Scientist: How does a binder grip a surface crowded with charged and polar side chains that water already solvates well, with only a little hydrophobic area between them? That is the problem at this site on 8-oxo-dGTP diphosphatase from Cocleimonas.

The target sequence is MIIRVAVAAIINQDKEVLIAKRSKDQHQGNKWEFPGGKVEANETSQEALHREIMEELGIDIQSSSEMTSITHEYIEENPDNSKTVILDVFDVRDWRGEPKGVEGQPIRWVTVSEIDDYEFPIANVEIVNIIKHL

The starting 84-residue minibinder is ESVERVIRDIIEIIEEIIELVAEIGDEQLAQFLRDYIREFEEILRRGADLRLLRNVRERMRDLLEYLRHRAEKMRRRRGGRRRR

Modelled complex:
């Protein structure tokens, strides 16, 4: 099974990146993540990015560009339950509105030097490394 | 693709966004619409550059798709009766 996820590296003029805290009720709860969501049928990854970011943060992305795609394979004992997750990571520097946790989730602007102080799911660690080398 | 076609498309998108924003009743979304209209008018005033028109059309299509999803979700919470 292939699941495609659009992920935003939202970077402000102070070179801080936006991270959001996962709900304790979600898989790997209480960890931080880069905002984004699953790409649905009949939309592109960029369209999903814009929709998910509006839903989660209440901002209207004005431009984004794909930086990279990261593939993670989750192999399970029953191969019918194995899945491949593809993360399409976008550089986002231009939006309208002020980001806020629309569902009440904590959000934080962090610098590259601060980012190692936060716990991320393993799938997001590659994104951290990419951001450090911008 | 002609400048006139792109302008017509944008006007049609604006008309649908107006209806959806009125249905949803969210002032932040109304402000996003006003900002797009201002941008569109400025592009026209400065010579209707086709590249700029296509770019704003694309971004407005993204907003339109979000608004359609949000309005549909609201209708379902009201007991599922569709408006139209």
């Amino acid at each position: 099974m292939i699941i495609r996820v659009a992920v935003a590296a939202i970077i402000n003029q102070d070179k801080e990146v936006l991270i959001a805290k996962r709900s304790k009720d979600q898989h790997q709860g209480n960890k931080w993540e880069f905002p984004g969501g699953k790409v649905e049928a009949n939309e592109t990854s960029q369209e999903a990015l814009h929709r998910e970011i509006m839903e989660e943060l209440g901002i209207d992305i004005q431009s984004s560009s794909e930086m990279t795609s990261i593939t993670h394979e989750y192999i399970e004992e029953n191969p019918d339950n194995s899945k491949t997750v593809i993360l399409d990571v976008f550089d986002v520097r231009d939006w309208r509105g002020e980001p806020k946790g629309v569902e009440g989730q904590p959000i934080r602007w962090v610098t590259v030097s601060e980012i190692d102080d936060y716990e991320f799911p393993i799938a997001n660690v590659e994104i951290v490394n990419i951001i450090k080398h911008l | 693709e002609s400048v006139e076609r792109v302008i017509r498309d944008i006007i049609e998108i604006i008309e649908e966004i107006i209806e959806l924003v009125a249905e949803i009743g969210d002032e932040q979304l109304a402000q996003f619409l006003r900002d797009y209209i201002r941008e569109f008018e400025e592009i026209l005033r400065r010579g209707a550059d086709l590249r700029l028109l296509r770019n704003v059309r694309e971004r407005m299509r993204d907003l339109l798709e979000y608004l359609r999803h949000r309005a549909e979700k609201m209708r379902r919470r009201r007991g599922g009766r569709r408006r139209r």

Colleague: The binder brings its second and third helices against a target helix carrying E47, H50, R51, M54 and E55, and against loops carrying D60, Q62 and R96. All structures and binding effects here are computed estimates, untested by experiment. Each trial compares one binder mutation with the incumbent, the best design so far.

Scientist: Take Y to F at position 66, in helix 3, where the tyrosine rests on target M54 and E55. Is it worth synthesizing for tighter binding?

Colleague: No, it is predicted to bind worse, and its placement becomes uncertain. Phenylalanine keeps the ring, so the hydroxyl may matter beside these charged residues, though it has no identified hydrogen bond.

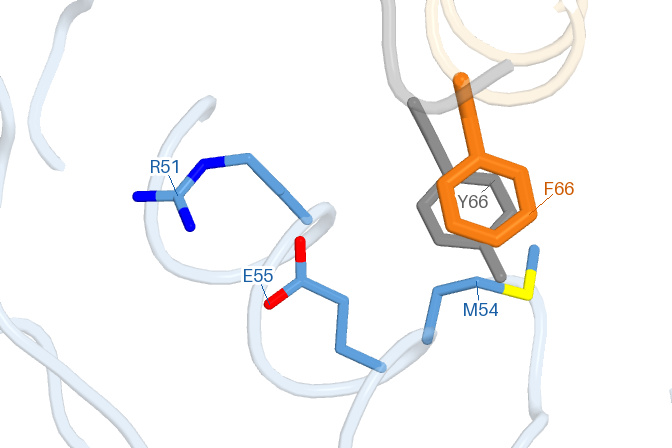
Y to F at position 66 near target R51, M54 and E55, with the old side chain gray, the new one orange and target residues blue. Dashes in these pictures mark polar contacts in a single prediction; only those that persist from model to model count as bonds in the text.

Scientist: F32, in helix 2, lies against target M54, D60, R96 and G97. Which way does F to W at position 32 push binding?

Colleague: Sharply downward in the prediction, with no reliable docking. The larger indole may not fit the space between those residues.

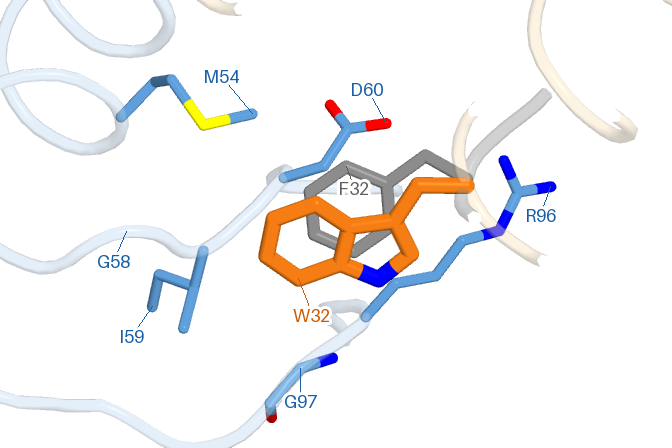
F to W at position 32, near target M54, D60, R96 and G97.

Scientist: Q28, also in helix 2, hydrogen-bonds to the backbone of target G58. Evaluate Q to K at position 28.

Colleague: Predicted affinity falls steeply, and the binding mode is unresolved. Lysine's longer, charged side chain may be a poor substitute for an amide against that backbone.

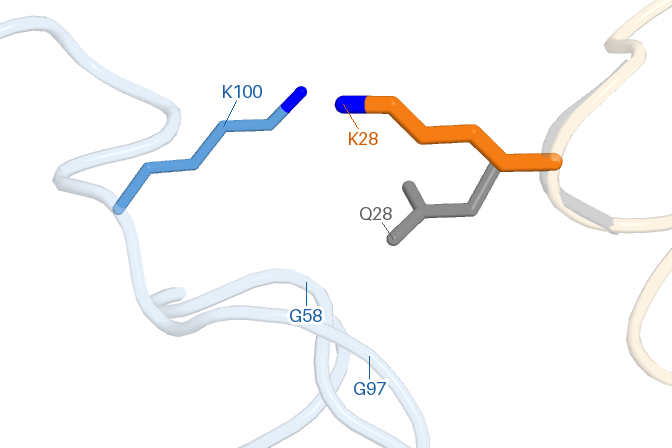
Q to K at position 28, overlaid on the earlier pose, near target G58, G97 and K100.

Scientist: R59, in helix 3, packs against and hydrogen-bonds to target Q62, but sits near the like charge of target R96. Does R to N at position 59 reduce affinity?

Colleague: Yes, greatly, in the model, and no dependable arrangement emerges. Asparagine removes the repulsion but is probably too short to keep the contact.

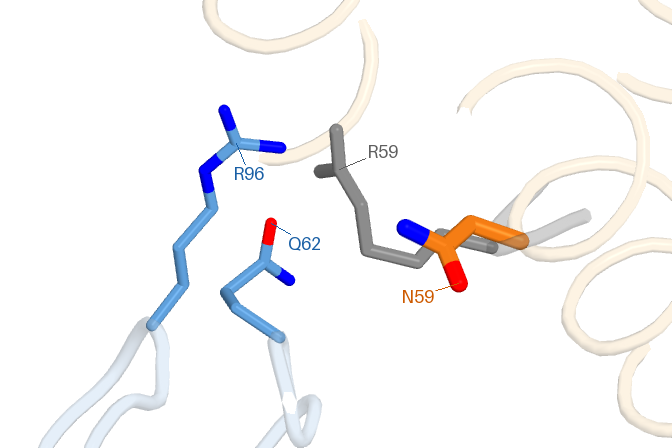
R to N at position 59, overlaid on the earlier pose, near target Q62 and R96.

Scientist: Y36, in helix 2, hydrogen-bonds to target D60 and Q62 and leans on D60 and R96. Is Y to F at position 36 worth making?

Colleague: No, expect far weaker binding, with no clear docking. Only the hydroxyl is removed, which suggests that its hydrogen bonds help anchor the binder.

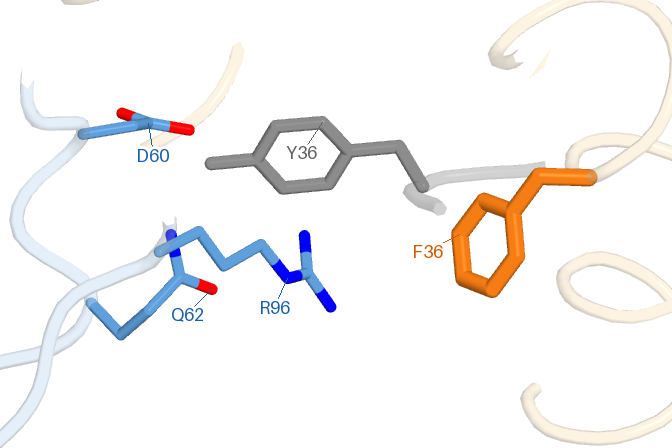
Y to F at position 36, overlaid on the earlier pose, near target D60, Q62 and R96.

Scientist: Next door, D35 sits against target R96. Where does D to Q at position 35 send binding?

Colleague: Far downward, by prediction, and the complex is poorly defined. Losing a negative charge beside the arginine could be responsible, although the original contact is not a clear salt bridge.

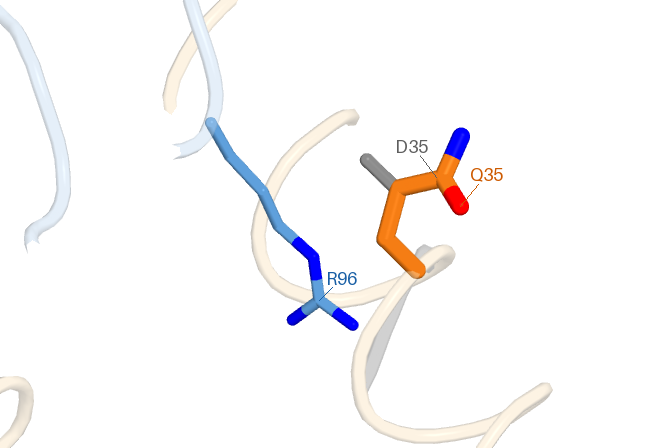
D to Q at position 35, overlaid on the earlier pose, beside target R96.

Scientist: Evaluate D to A at position 35, with that same R96 contact at stake.

Colleague: Computed affinity drops heavily, again without a trustworthy placement. Alanine is small and suits helices, so glutamine's extra length is unlikely to be the whole explanation. Both mutations remove the carboxylate.

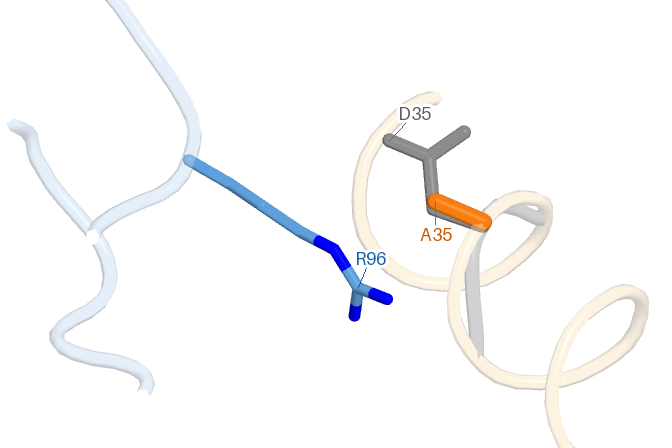
D to A at position 35, overlaid on the earlier pose, beside target R96.

Scientist: R to E at position 59 reverses the charge of the residue that holds target Q62 and lies near target R96. Does it reduce affinity?

Colleague: Yes, the predicted loss is large, and the binder finds no settled position. As with asparagine, arginine's reach and hydrogen-bond donation seem to count for more than relieving the repulsion.

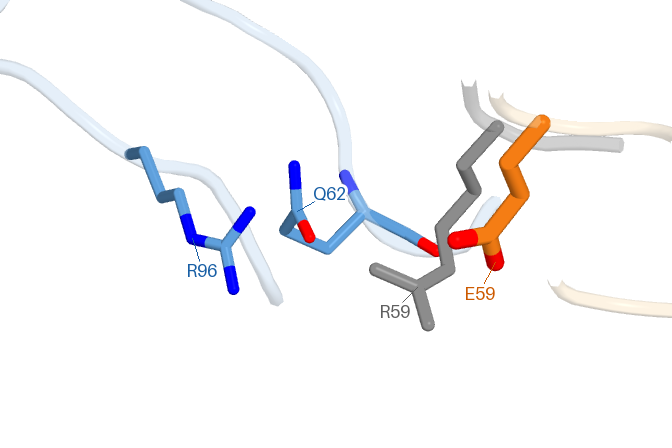
R to E at position 59, overlaid on the earlier pose, near target Q62 and R96.

Scientist: Is Y to R at position 66 worth synthesizing, replacing the ring on target M54 and E55?

Colleague: No, it is expected to bind much worse, and its docking is doubtful. Arginine could in principle pair with E55, but it covers methionine differently and brings positive charge near target R51. Together with phenylalanine, it suggests a preference for both ring and hydroxyl.

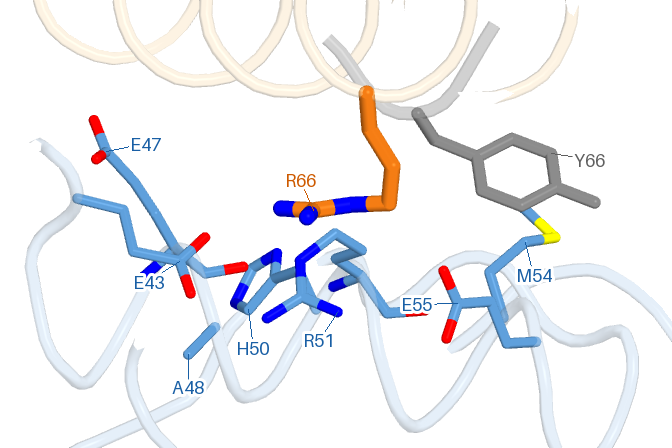
Y to R at position 66, overlaid on the earlier pose, near target E47, R51, M54 and E55.

Scientist: Which way does Y to E at position 36 move binding, given the tyrosine's hydrogen bonds to target D60 and Q62?

Colleague: Strongly downward in the model, leaving no credible complex. Glutamate normally cannot donate a hydrogen bond, and it probably repels D60.

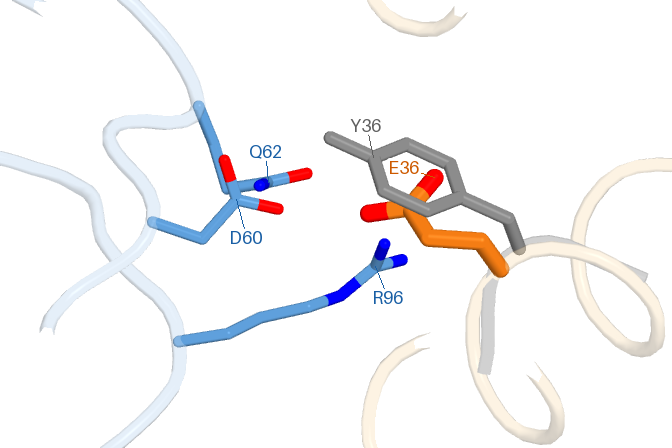
Y to E at position 36, overlaid on the earlier pose, near target D60, Q62 and R96.

Scientist: Evaluate F to T at position 32, the ring nestled against target M54, D60, R96 and G97.

Colleague: Predicted affinity decreases greatly, and the orientation is uncertain. Threonine probably underfills a space that tryptophan may overfill.

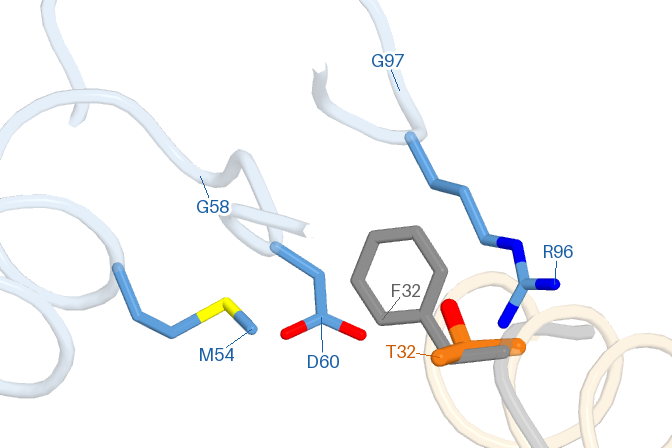
F to T at position 32, overlaid on the earlier pose, near target M54, D60, R96 and G97.

Scientist: E65, in helix 3, has no persistent contact with the target. Does E to N at position 65 reduce affinity?

Colleague: No, predicted affinity increases, and this variant becomes the incumbent. The asparagine only brushes target E43 and E47, so packing explains little. Removing a negative charge near those glutamates is a plausible cause.

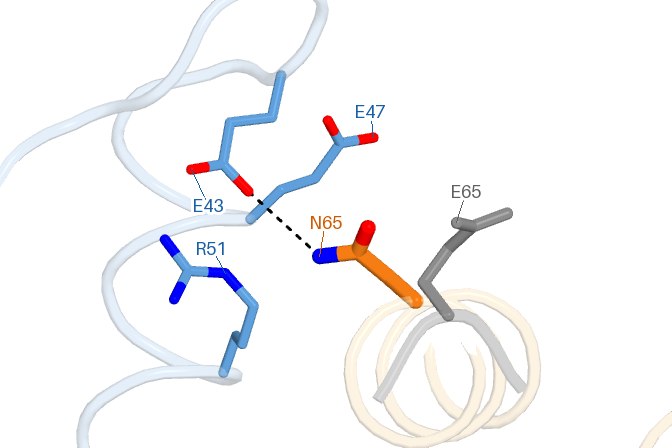
E to N at position 65, near target E43, E47 and R51.

Scientist: L29, in helix 2, just grazes target M54. With N65 in place, is L to F at position 29 worth making?

Colleague: No, the model has it binding far worse, with no stable placement. The ring may crowd the interface or disturb the binder's own packing, but the contacts do not settle this.

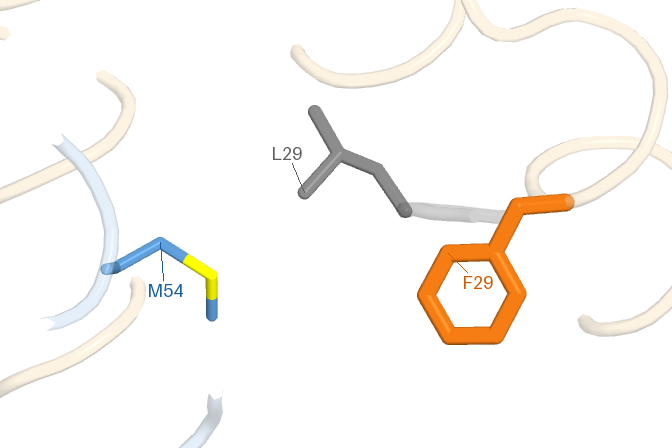
L to F at position 29, overlaid on the earlier pose, beside target M54.

Scientist: L63, in helix 3, also just grazes target M54. In which direction does L to F at position 63 push binding?

Colleague: Strongly upward in the prediction, so F63 joins N65 in the incumbent. The ring now packs against M54, while binder D62 loses its hydrogen bond to target H50. Covering the methionine's nonpolar, polarizable side chain probably outweighs that loss. The same substitution fares so differently at 29 that the angle of approach seems to matter.

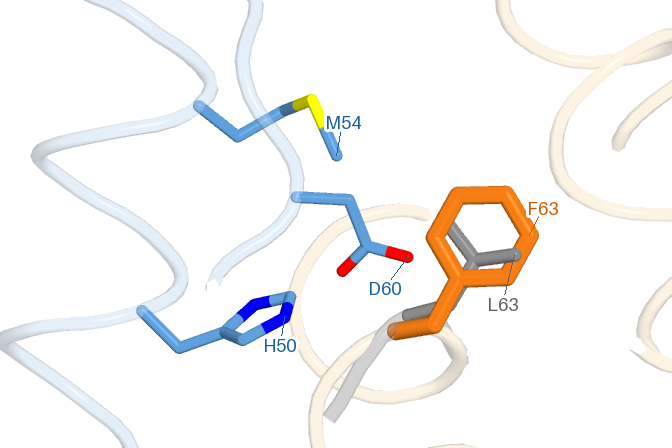
L to F at position 63, near target H50, M54 and D60.

Scientist: In this incumbent, Y36 still hydrogen-bonds to target D60 and Q62 and rests on D60. Evaluate Y to L at position 36.

Colleague: Computed affinity falls sharply, and the docking becomes unreliable. Leucine offers hydrophobic bulk but, like phenylalanine, nothing for those polar partners to bond with.

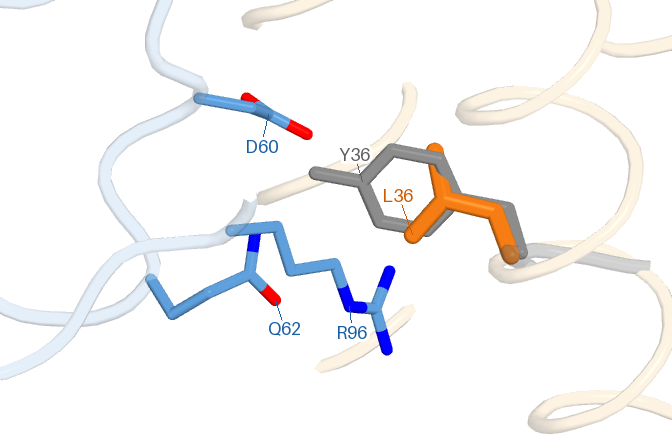
Y to L at position 36, overlaid on the earlier pose, near target D60, Q62 and R96.

Scientist: Binder D62, in helix 3, lies against target H50 and close to the like charge of target E47. Does D to Y at position 62 reduce affinity?

Colleague: No, it is predicted to rise, and the incumbent takes on Y62. The tyrosine hydrogen-bonds to target Q46 and lies across Q46, E47 and H50, while binder L29 now packs against target M54. The gain probably combines lost repulsion with broader contact, though this trial cannot separate them.

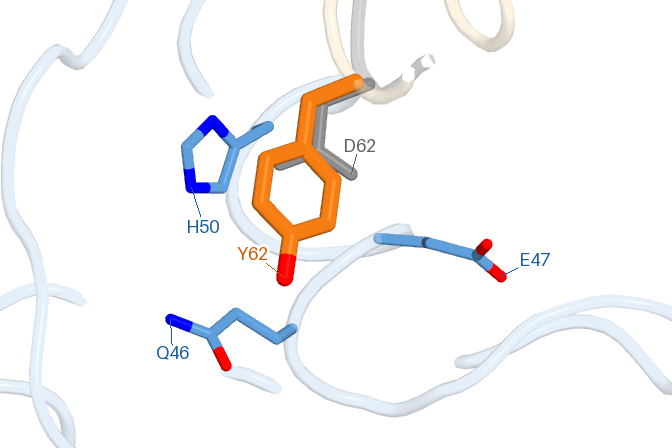
D to Y at position 62, near target Q46, E47 and H50.

Scientist: Is Y to N at position 36 worth synthesizing, putting an amide where the tyrosine bonds to target D60 and Q62?

Colleague: No, much weaker binding is predicted, with no convincing pose. Asparagine can donate hydrogen bonds but probably cannot reach. All the replacements here point to a need for a donor at the end of a long, rigid side chain.

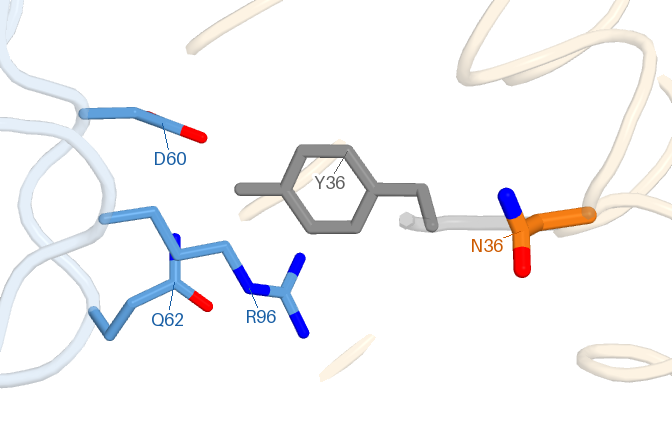
Y to N at position 36, overlaid on the earlier pose, near target D60, Q62 and R96.

Scientist: Which design comes out best overall?

Colleague: The one carrying Y62, F63 and N65. It is predicted to bind far better than the start, with a confidently modelled interface.

Its sequence is ESVERVIRDIIEIIEEIIELVAEIGDEQLAQFLRDYIREFEEILRRGADLRLLRNVRERMRYFLNYLRHRAEKMRRRRGGRRRR

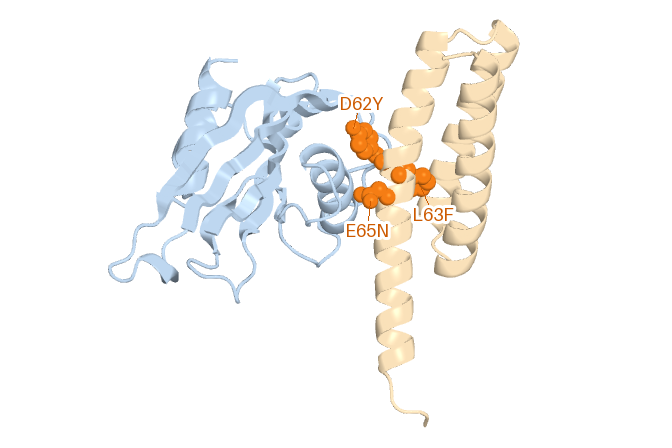
The final complex, with the target pale blue, the binder pale orange and the side chains that differ from the start as orange spheres.

Scientist: So what does this target want from a binder?

Colleague: The predictions favor surrounding target M54 with well-fitted side chains: leucine at binder position 29, phenylalanine at 32 and 63, and tyrosine at 66. Around that patch, they favor Y36 bonding to target D60 and Q62, R59 reaching target Q62, and Y62 bonding to target Q46. Target R96 is met by the acidic binder residues D35 and E39, the latter forming a salt bridge. Binder H69 packs against target R51 and bonds to target E40, though neither it nor E39 is varied here. Glutamine is preferred to lysine at 28, even though its backbone hydrogen bond is not evident in the final model.

The predictions argue against acidic side chains at 62 and 65, near the target's glutamates, and against enlarging 29, resizing 32, neutralizing 35, shortening 59 or removing the hydroxyl at 36 or 66. The modelled gains all come along helix 3, at positions whose original contacts are slight or electrostatically awkward.